# Replacements in a nanobody directed at human CEMIP

The starting design is a nanobody (VHH) modelled against helices and adjoining loops in a segment of human CEMIP (UniProt Q8WUJ3). Nothing here is measured in a laboratory: both the structures and the effect of each change are computed predictions.

Target sequence: NDFAYIEVDGKKYPSSEDGIQVVVIDGNQGRVVSHTSFRNSILQGIPWQLFNYVATIPDNSIVLMASKGRYVSRGPWTRVLEKLGADRGLKLKEQMAFVGFKGSFRPIWVTLDTEDHKAKIFQVVPIPVVKKKKL

Starting nanobody: QVQLVESGGGLVQPGGSLRLSCAASGFTFSSYDMTWVRQAPGKGPEWIAYIYSGGDTMEDDSTKGRFTISRDNAKNTLYLQMTSLKPEDTALYYCARGFSEWSPFDYRGPGTQVTVSS

Predicted structure:
Amino acid sequence: NDFAYIEVDGKKYPSSEDGIQVVVIDGNQGRVVSHTSFRNSILQGIPWQLFNYVATIPDNSIVLMASKGRYVSRGPWTRVLEKLGADRGLKLKEQMAFVGFKGSFRPIWVTLDTEDHKAKIFQVVPIPVVKKKKL
Amino acid sequence: QVQLVESGGGLVQPGGSLRLSCAASGFTFSSYDMTWVRQAPGKGPEWIAYIYSGGDTMEDDSTKGRFTISRDNAKNTLYLQMTSLKPEDTALYYCARGFSEWSPFDYRGPGTQVTVSS
């Protein structure tokens, strides 16, 4: 039922609350530097906690996001996906998985999968000086 | 100093219309996304509509077709046109600044009361 996690190079980052979980990876070294969750009460309305968190992510970071349970699939928080490289205007379904990037360009590996039953991404991300990374 | 000041609320009969305004100062208005949110007593905040700096919009389905967000960058003003108002639209309506760049701070106004009663 709550089969939702993010996996990076074999290590799993599970989520305990319905909402959106976020894992941040340093794009220079490929190392996970942060794992954070945002519950639905934060995602409703204007989600300043999420906005502020993403604002502090360093440039050249790989940002992984995944839904857990019944999450808030609409509203201003989805602008974060666009700022991290998702296409504007995409409609999120009951589940989502996302591999994004914070930086001045949009890598070709930026990917959003959204489905009513299960959303899953498997991605190898090239890191020039560090190992590959996957969702 | 960033300021957002809402106006245009008031008492209106069901089926009526109101146009809310949000006067912005203290920042480059045209560079920021903007949004309207409402909150009724005893309820959590409810997002209504979001407008990108470039003018594209994102609206909630529950008010779709009745409420229209717009902006006038020359006047530094955000608008919400409300029509076919219902008693359940009674709430405090406030505007807020959204993303423009990766700013760590956001701002909202004090709000304007809309009361719809029969």
């Amino acid at each position: 039922n709550d089969f939702a996690y993010i996996e990076v190079d074999g290590k799993k980052y599970p989520s305990s609350e319905d909402g959106i979980q976020v894992v941040v990876i340093d794009g220079n070294q490929g190392r996970v530097v942060s794992h954070t969750s945002f519950r639905n009460s934060i995602l409703q309305g204007i989600p300043w906690q999420l906005f502020n968190y993403v604002a502090t992510i360093p440039d050249n970071s790989i940002v992984l996001m995944a839904s857990k349970g019944r999450y808030v699939s609409r509203g201003p928080w989805t602008r974060v996906l666009e700022k991290l490289g998702a296409d504007r205007g995409l409609k999120l379904k009951e589940q989502m998985a996302f591999v994004g990037f914070k930086g001045s360009f949009r890598p070709i590996w930026v990917t959003l999968d959204t489905e009513d039953h299960k959303a899953k991404i498997f991605q190898v991300v090239p890191i020039p000086v560090v190992k590959k990374k996957k969702l | 100093q960033v300021q957002l000041v809402e106006s245009g609320g008031g008492l209106v009969q069901p089926g009526g219309s109101l146009r809310l305004s949000c006067a912005a100062s203290g920042f480059t208005f045209s560079s920021y996304d903007m949004t309207w949110v409402r909150q009724a007593p005893g309820k959590g905040p409810e997002w209504i509509a979001y407008i990108y700096s470039g003018g594209d919009t994102m609206e909630d389905d529950s008010t779709k077709g009745r409420f229209t967000i717009s902006r006038d960058n020359a006047k530094n003003t955000l608008y919400l046109q409300m029509t076919s108002l219902k008693p359940e639209d009674t709430a405090l309506y406030y505007c807020a600044r959204g993303f423009s760049e990766w700013s760590p701070f956001d701002y909202r106004g004090p709000g304007t009361q809309v009361t719809v009663s029969s």

Numbering is sequential along each chain rather than by an antibody scheme, and all replacements are in the binder.

Binder Asp33, Asp56 and Asp61 form salt bridges with target Arg79, Arg88 and Arg74, respectively. Binder Trp47, Tyr50, Tyr52 and Met58 together cover target Gly75, Pro76, Arg79, Glu82 and Arg88, while binder Thr35 and Val37 meet target Ile46. From CDR3, Phe99, Trp102 and Asp106 rest on a helical surface that includes target Trp48, Phe51, Val54 and Lys83. Each mutant is made from, and compared with, the best design so far, called the incumbent.

## p.Phe99Trp/p.Phe105His

In CDR3, Phe99 lies against target Phe51, Arg79 and Val80, whereas Phe105 has no persistent contact. The mutant is predicted to leave the stability of the complex about the same and is not kept. Trp99 additionally reaches target Val54 and Lys83, and His105 grazes target Trp48 and Asn52, but the wider footprint brings no evident net benefit.

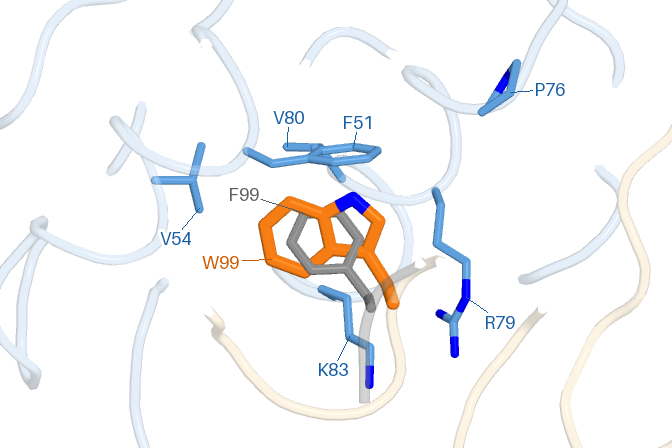
The p.Phe99Trp replacement, with the old side chain gray, the new one orange, and target residues including Phe51, Arg79 and Lys83 blue. These views use one predicted model apiece and draw its polar contacts as dashes; a bond that most other predictions lack is treated as absent in the text.

## p.Glu59Arg/p.Gly98Asp/p.Ser103Gly

Glu59 in CDR2 makes a backbone hydrogen bond to target Arg74; Gly98 and Ser103 in CDR3 have no stable target partner. These replacements are predicted to destabilize the complex, so the incumbent stays. The mutant cannot be placed reliably on the target. Charge repulsion near target Arg74 or altered CDR3 flexibility could contribute, but neither is isolated.

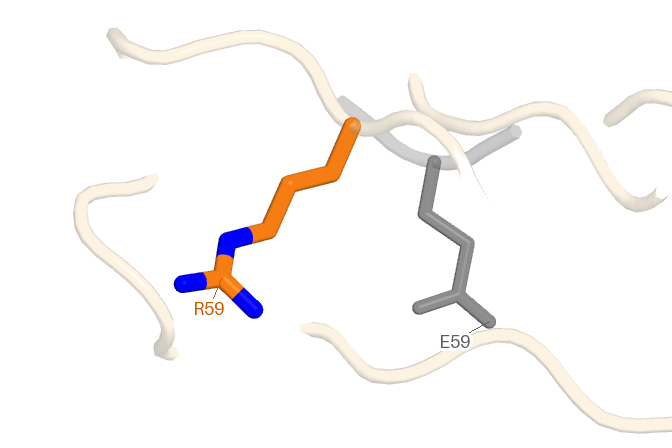
The p.Glu59Arg replacement, with no target residue near enough to draw.

## p.Tyr50Glu

The ring of Tyr50 in CDR2 rests on target Pro76 and Arg79. Glutamate here is predicted to destabilize the complex and is discarded. No dependable binding geometry emerges. Although a carboxylate could in principle pair with arginine, the site probably depends on broad aromatic packing that glutamate cannot supply.

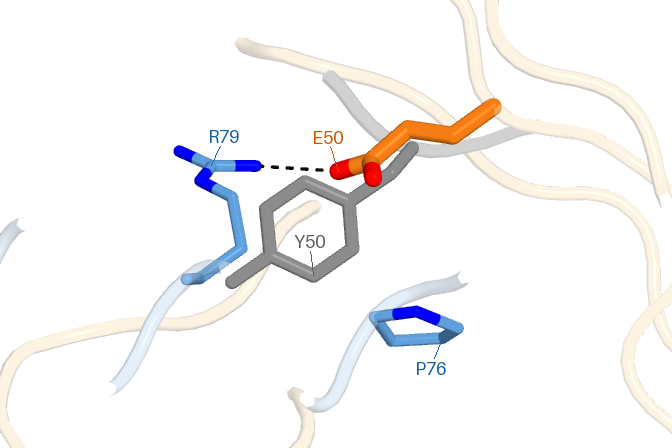
The p.Tyr50Glu replacement beside target Pro76 and Arg79.

## p.Ser31Asp/p.Phe99Trp

Ser31 in CDR1 makes no lasting contact, and binder Phe99 meets target Phe51, Arg79 and Val80. Predicted stability is essentially unchanged, and the starting design remains the incumbent. Asp31 stays unengaged, while Trp99 adds target Val54, Ala55 and Lys83. Binder Trp102 loses target Val54 and Ala55, and binder Tyr50 loses target Arg79, suggesting that the larger ring mostly redistributes packing here.

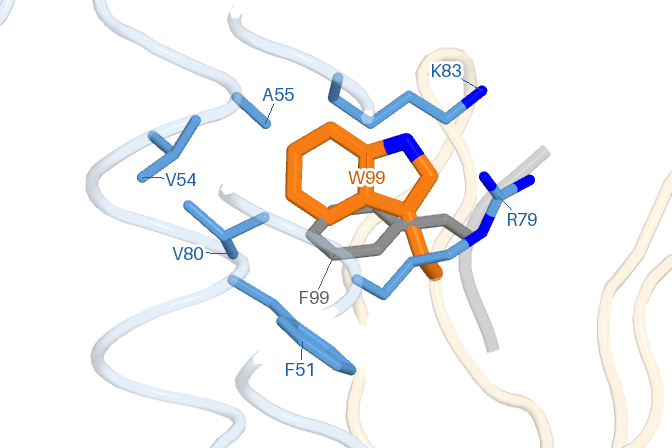
The p.Phe99Trp replacement among target Phe51, Val54, Ala55, Arg79, Val80 and Lys83.

## p.Ser31Asp/p.Gly54Ser

Neither Ser31 in CDR1 nor Gly54 in CDR2 consistently touches the target. The pair is predicted to be neutral and is not carried forward. Ser54 gains a hydrogen bond to target Arg88, and Asp31 again finds no partner. Such a bond may do little more than replace those the same groups make with water.

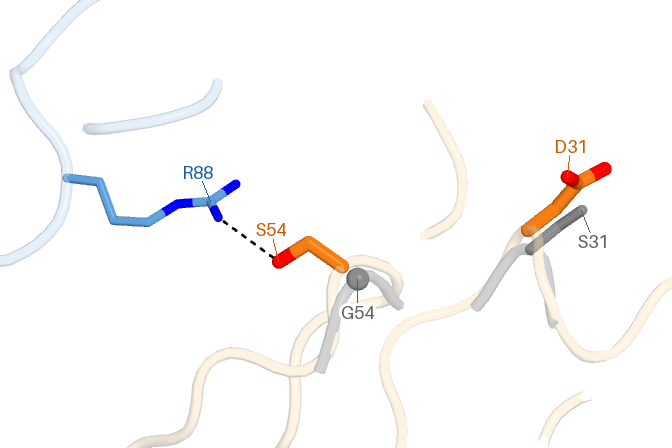
The p.Ser31Asp/p.Gly54Ser replacements with target Arg88.

## p.Phe105His

Phe105 in CDR3, which lacks a regular target contact, is now replaced alone. Histidine is predicted to stabilize the complex, and this mutant becomes the incumbent. His105 only brushes target Trp48; meanwhile binder Phe99 gains target Lys83, and binder Trp102 releases target Val54 and Lys83. These contacts do not clearly explain the gain. The same replacement gives no net advantage alongside p.Phe99Trp, so its value appears to depend on the surrounding loop.

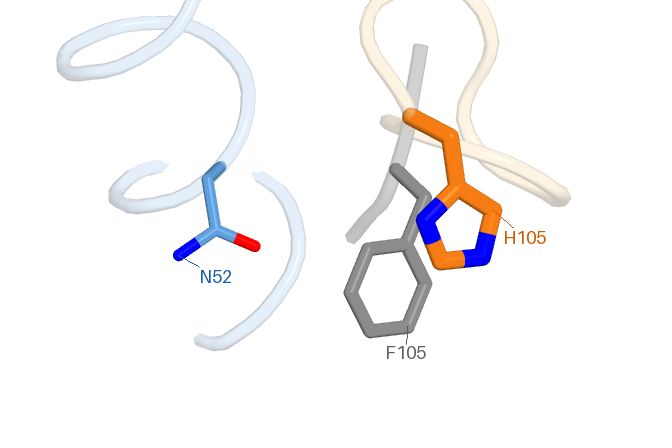
The p.Phe105His replacement near target Asn52.

## p.Pro104Ala/p.His105Phe

In the incumbent's CDR3, Pro104 sits against target Asn52 and His105 skims target Trp48. Introducing alanine and restoring phenylalanine is predicted to destabilize the complex, and neither is kept. Both new residues retain those contacts, although binder Glu59 loses its backbone hydrogen bond to target Arg74. The result agrees with a preference for His105, but removing proline may also loosen the loop.

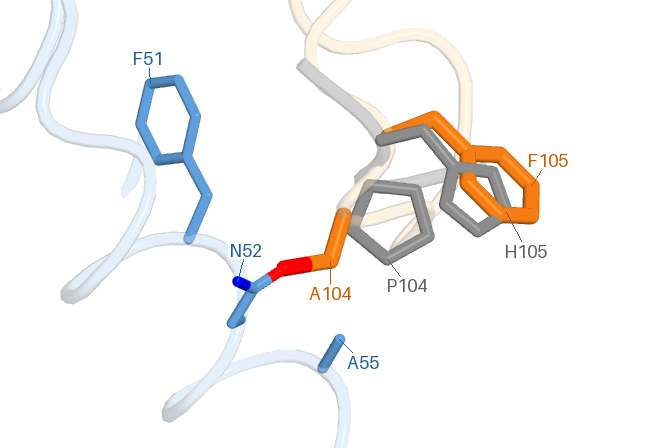
The p.Pro104Ala/p.His105Phe replacements with target Phe51, Asn52 and Ala55.

## p.Thr35Ile/p.Phe99Trp/p.Pro104Tyr

Thr35 in CDR1 contacts target Ile46. In CDR3, Phe99 contacts target Phe51, Arg79, Val80 and Lys83, and Pro104 contacts target Asn52. Together, the replacements are predicted to stabilize the complex, and all three join His105 in the incumbent.

Ile35 offers target Ile46 a wholly nonpolar partner. Trp99 exchanges target Val80 for Val54 and Ala55, while Tyr104 hydrogen-bonds to target Trp48 and leans on target Phe51. Better coverage of this hydrophobic surface is a plausible cause. No single replacement can be credited, particularly as the earlier Trp99 mutants are neutral.

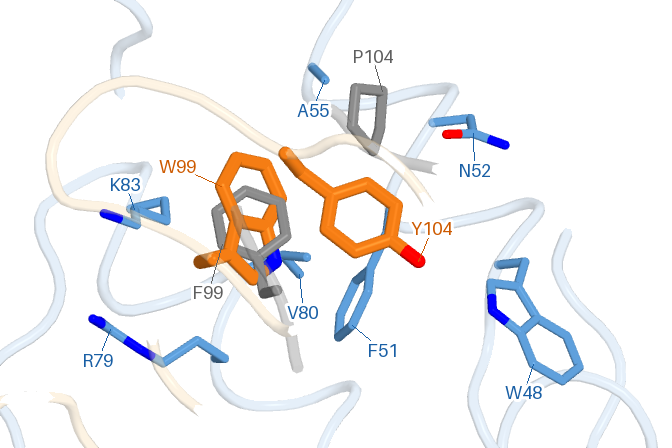
The p.Phe99Trp/p.Pro104Tyr replacements amid target residues including Trp48, Phe51, Asn52 and Lys83.

## p.Tyr50Gln/p.Asp56Glu/p.Trp99Asp

In CDR2, Tyr50 covers target Pro76 and Arg79, and Asp56 pairs with target Arg88. Trp99 in CDR3 spans target Phe51, Val54, Ala55, Arg79 and Lys83. The combination is predicted to destabilize the complex severely and is rejected. Its position on the target is too uncertain to assign contacts. Exchanging two aromatic rings for smaller polar groups probably strips away central packing, and the effect of lengthening Asp56 cannot be separated out.

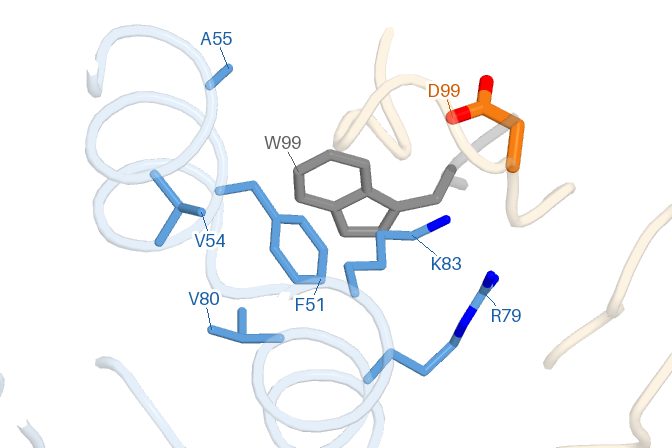
The p.Trp99Asp replacement with target Phe51, Val54, Ala55, Arg79, Val80 and Lys83.

## p.Ser31Asp/p.Ser53Asp/p.Glu59Arg

Ser31 in CDR1 and Ser53 in CDR2 have no sustained contacts, while binder Glu59 makes its backbone hydrogen bond to target Arg74. This mutant is predicted to destabilize the complex, leaving the incumbent in place. None of the new residues engages the target, and hydrogen bonds from binder Glu101 to target Lys83 and binder Asp106 to target Trp48 also disappear. Both mutants carrying Arg59 fare worse, consistent with an unfavorable positive charge near target Arg74, though neither tests it alone.

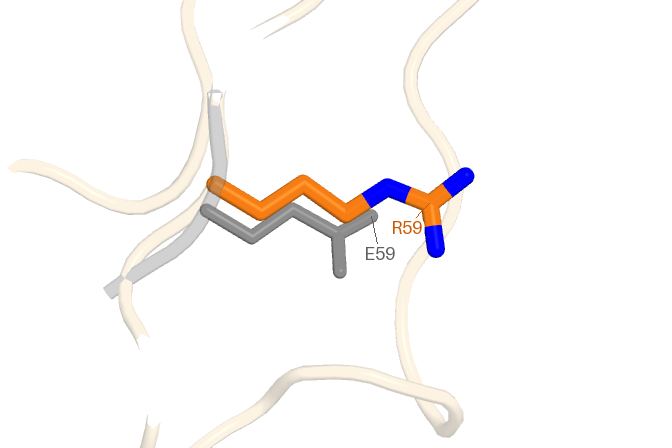
The p.Glu59Arg replacement, without any target residue in drawing range.

## p.Ser31Asp/p.Tyr32His

Neither of the CDR1 neighbors Ser31 and Tyr32 holds a contact with the target. Replacing both is predicted, with some doubt, to destabilize the complex, and the incumbent is retained. Asp31 and His32 are likewise unengaged. Elsewhere, target Trp48 loses binder Asp106 and Arg108 but gains packing from binder Tyr104. These indirect shifts give no clear explanation.

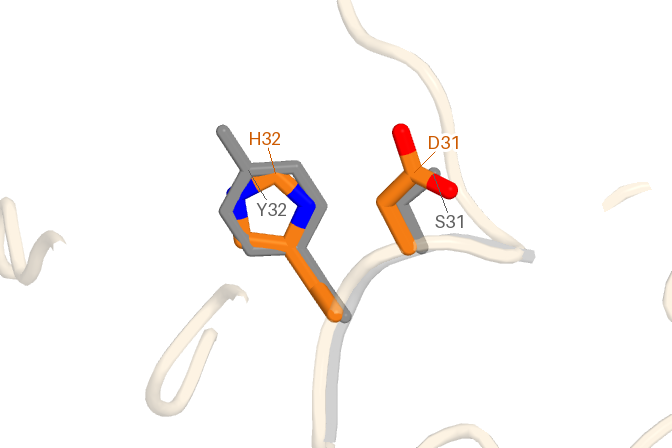
The p.Ser31Asp/p.Tyr32His replacements, with no target residue close enough to show.

## p.Tyr32His/p.Ser53Asp

Tyr32 in CDR1 and Ser53 in CDR2 both lack persistent target contacts. This pairing is predicted to stabilize the complex and becomes the incumbent. Neither new residue contacts the target steadily, but binder Trp102 now settles against target Val54, Lys83 and Leu84, while some contacts with target Trp48 and the bond from binder Ser100 to target Lys83 lapse. The benefit may be indirect, through loop positioning or overall charge. Each replacement also occurs in an earlier rejected mutant, so neither can be called favorable alone.

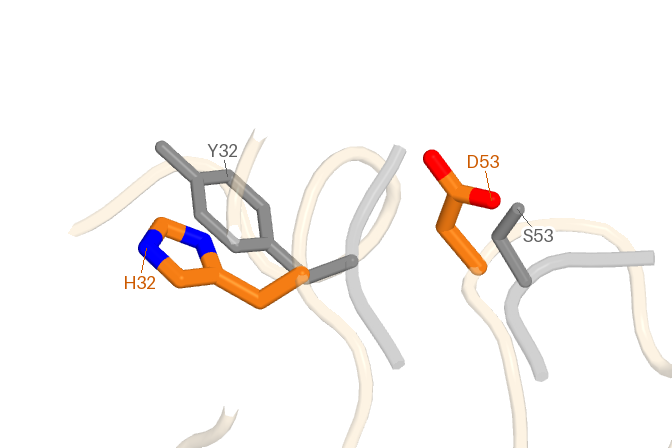
The p.Tyr32His/p.Ser53Asp replacements, with no target residue near enough to appear.

## p.Ile35Phe

Ile35 in CDR1 lies against target Ile46. Enlarging it to phenylalanine is predicted to destabilize the complex, so isoleucine stays. Phe35 still meets target Ile46, as binder Pro45 now does, but binder Glu59 loses target Arg74 and binder Trp102 loses target Val54 and Lys83. The bulky ring probably shifts the nanobody at the expense of more distant contacts.

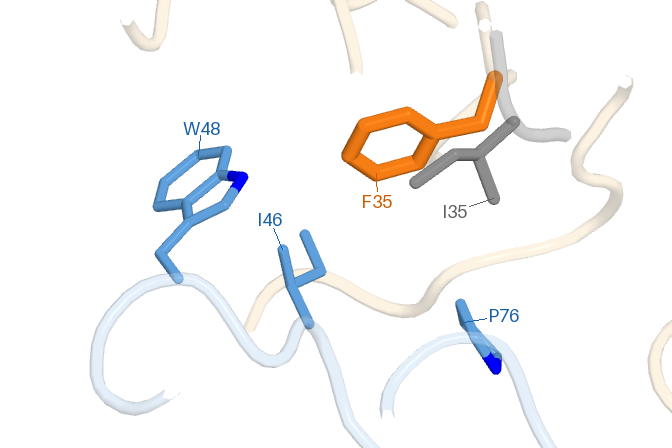
The p.Ile35Phe replacement with target Ile46, Trp48 and Pro76.

## p.Tyr52Asp/p.Trp102Tyr

Tyr52 in CDR2 lies across target Arg79, Glu82 and Arg88, hydrogen-bonding to the glutamate. Trp102 in CDR3 touches target Val54, Lys83, Leu84 and Lys102. The mutant is predicted to destabilize the complex greatly and is not adopted. Asp52 forms salt bridges with target Arg79 and Arg88, but Tyr102 has no lasting contact, and binder Ile35 parts from target Ile46. The new charge pairs apparently cannot offset the lost aromatic packing, although either replacement could dominate.

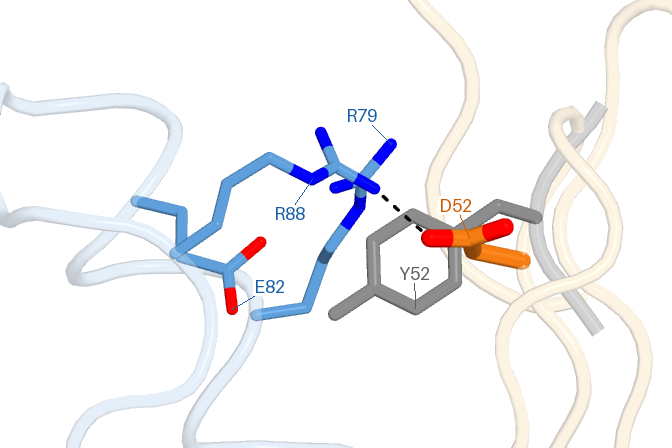
The p.Tyr52Asp replacement beside target Arg79, Glu82 and Arg88.

## Final design and target preferences

The best design is p.Tyr32His/p.Thr35Ile/p.Ser53Asp/p.Phe99Trp/p.Pro104Tyr/p.Phe105His. It is predicted to form a far more stable complex than the starting design, with moderate confidence in the modelled interface.

Final nanobody: QVQLVESGGGLVQPGGSLRLSCAASGFTFSSHDMIWVRQAPGKGPEWIAYIYDGGDTMEDDSTKGRFTISRDNAKNTLYLQMTSLKPEDTALYYCARGWSEWSYHDYRGPGTQVTVSS

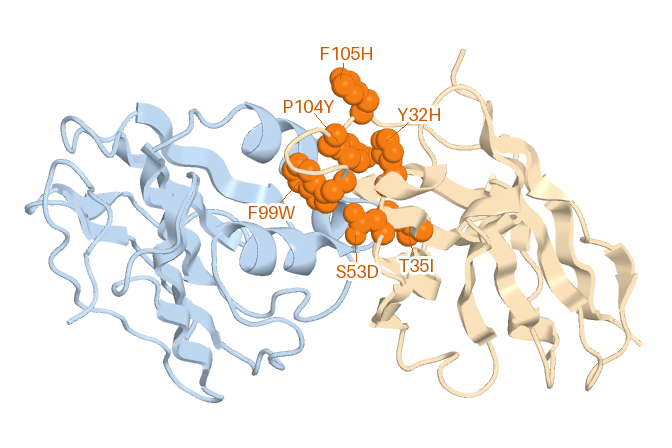
The whole final complex, with the target pale blue, the binder pale orange and side chains that differ from the start as orange spheres.

The predictions favor an aromatic interface bordered by acidic residues. Binder Trp99, Trp102 and Tyr104 cover the helical surface around target Trp48, Phe51, Val54 and Lys83, while binder Tyr50 and Tyr52 cover target Pro76, Arg79 and Glu82. Target Ile46 appears to suit modest aliphatic partners such as binder Ile35 and Val37. Binder Asp33, Asp56 and Asp61 pair with the target's arginines. Binder His105 and the His32/Asp53 pair are also favored, in ways that seem indirect and dependent on context.

The predictions argue against phenylalanine at binder position 35 and, less directly, arginine at 59. Above all, they disfavor mutants that trade the rings at binder positions 50, 52 or 99 for acidic or small polar side chains, even where new salt bridges form.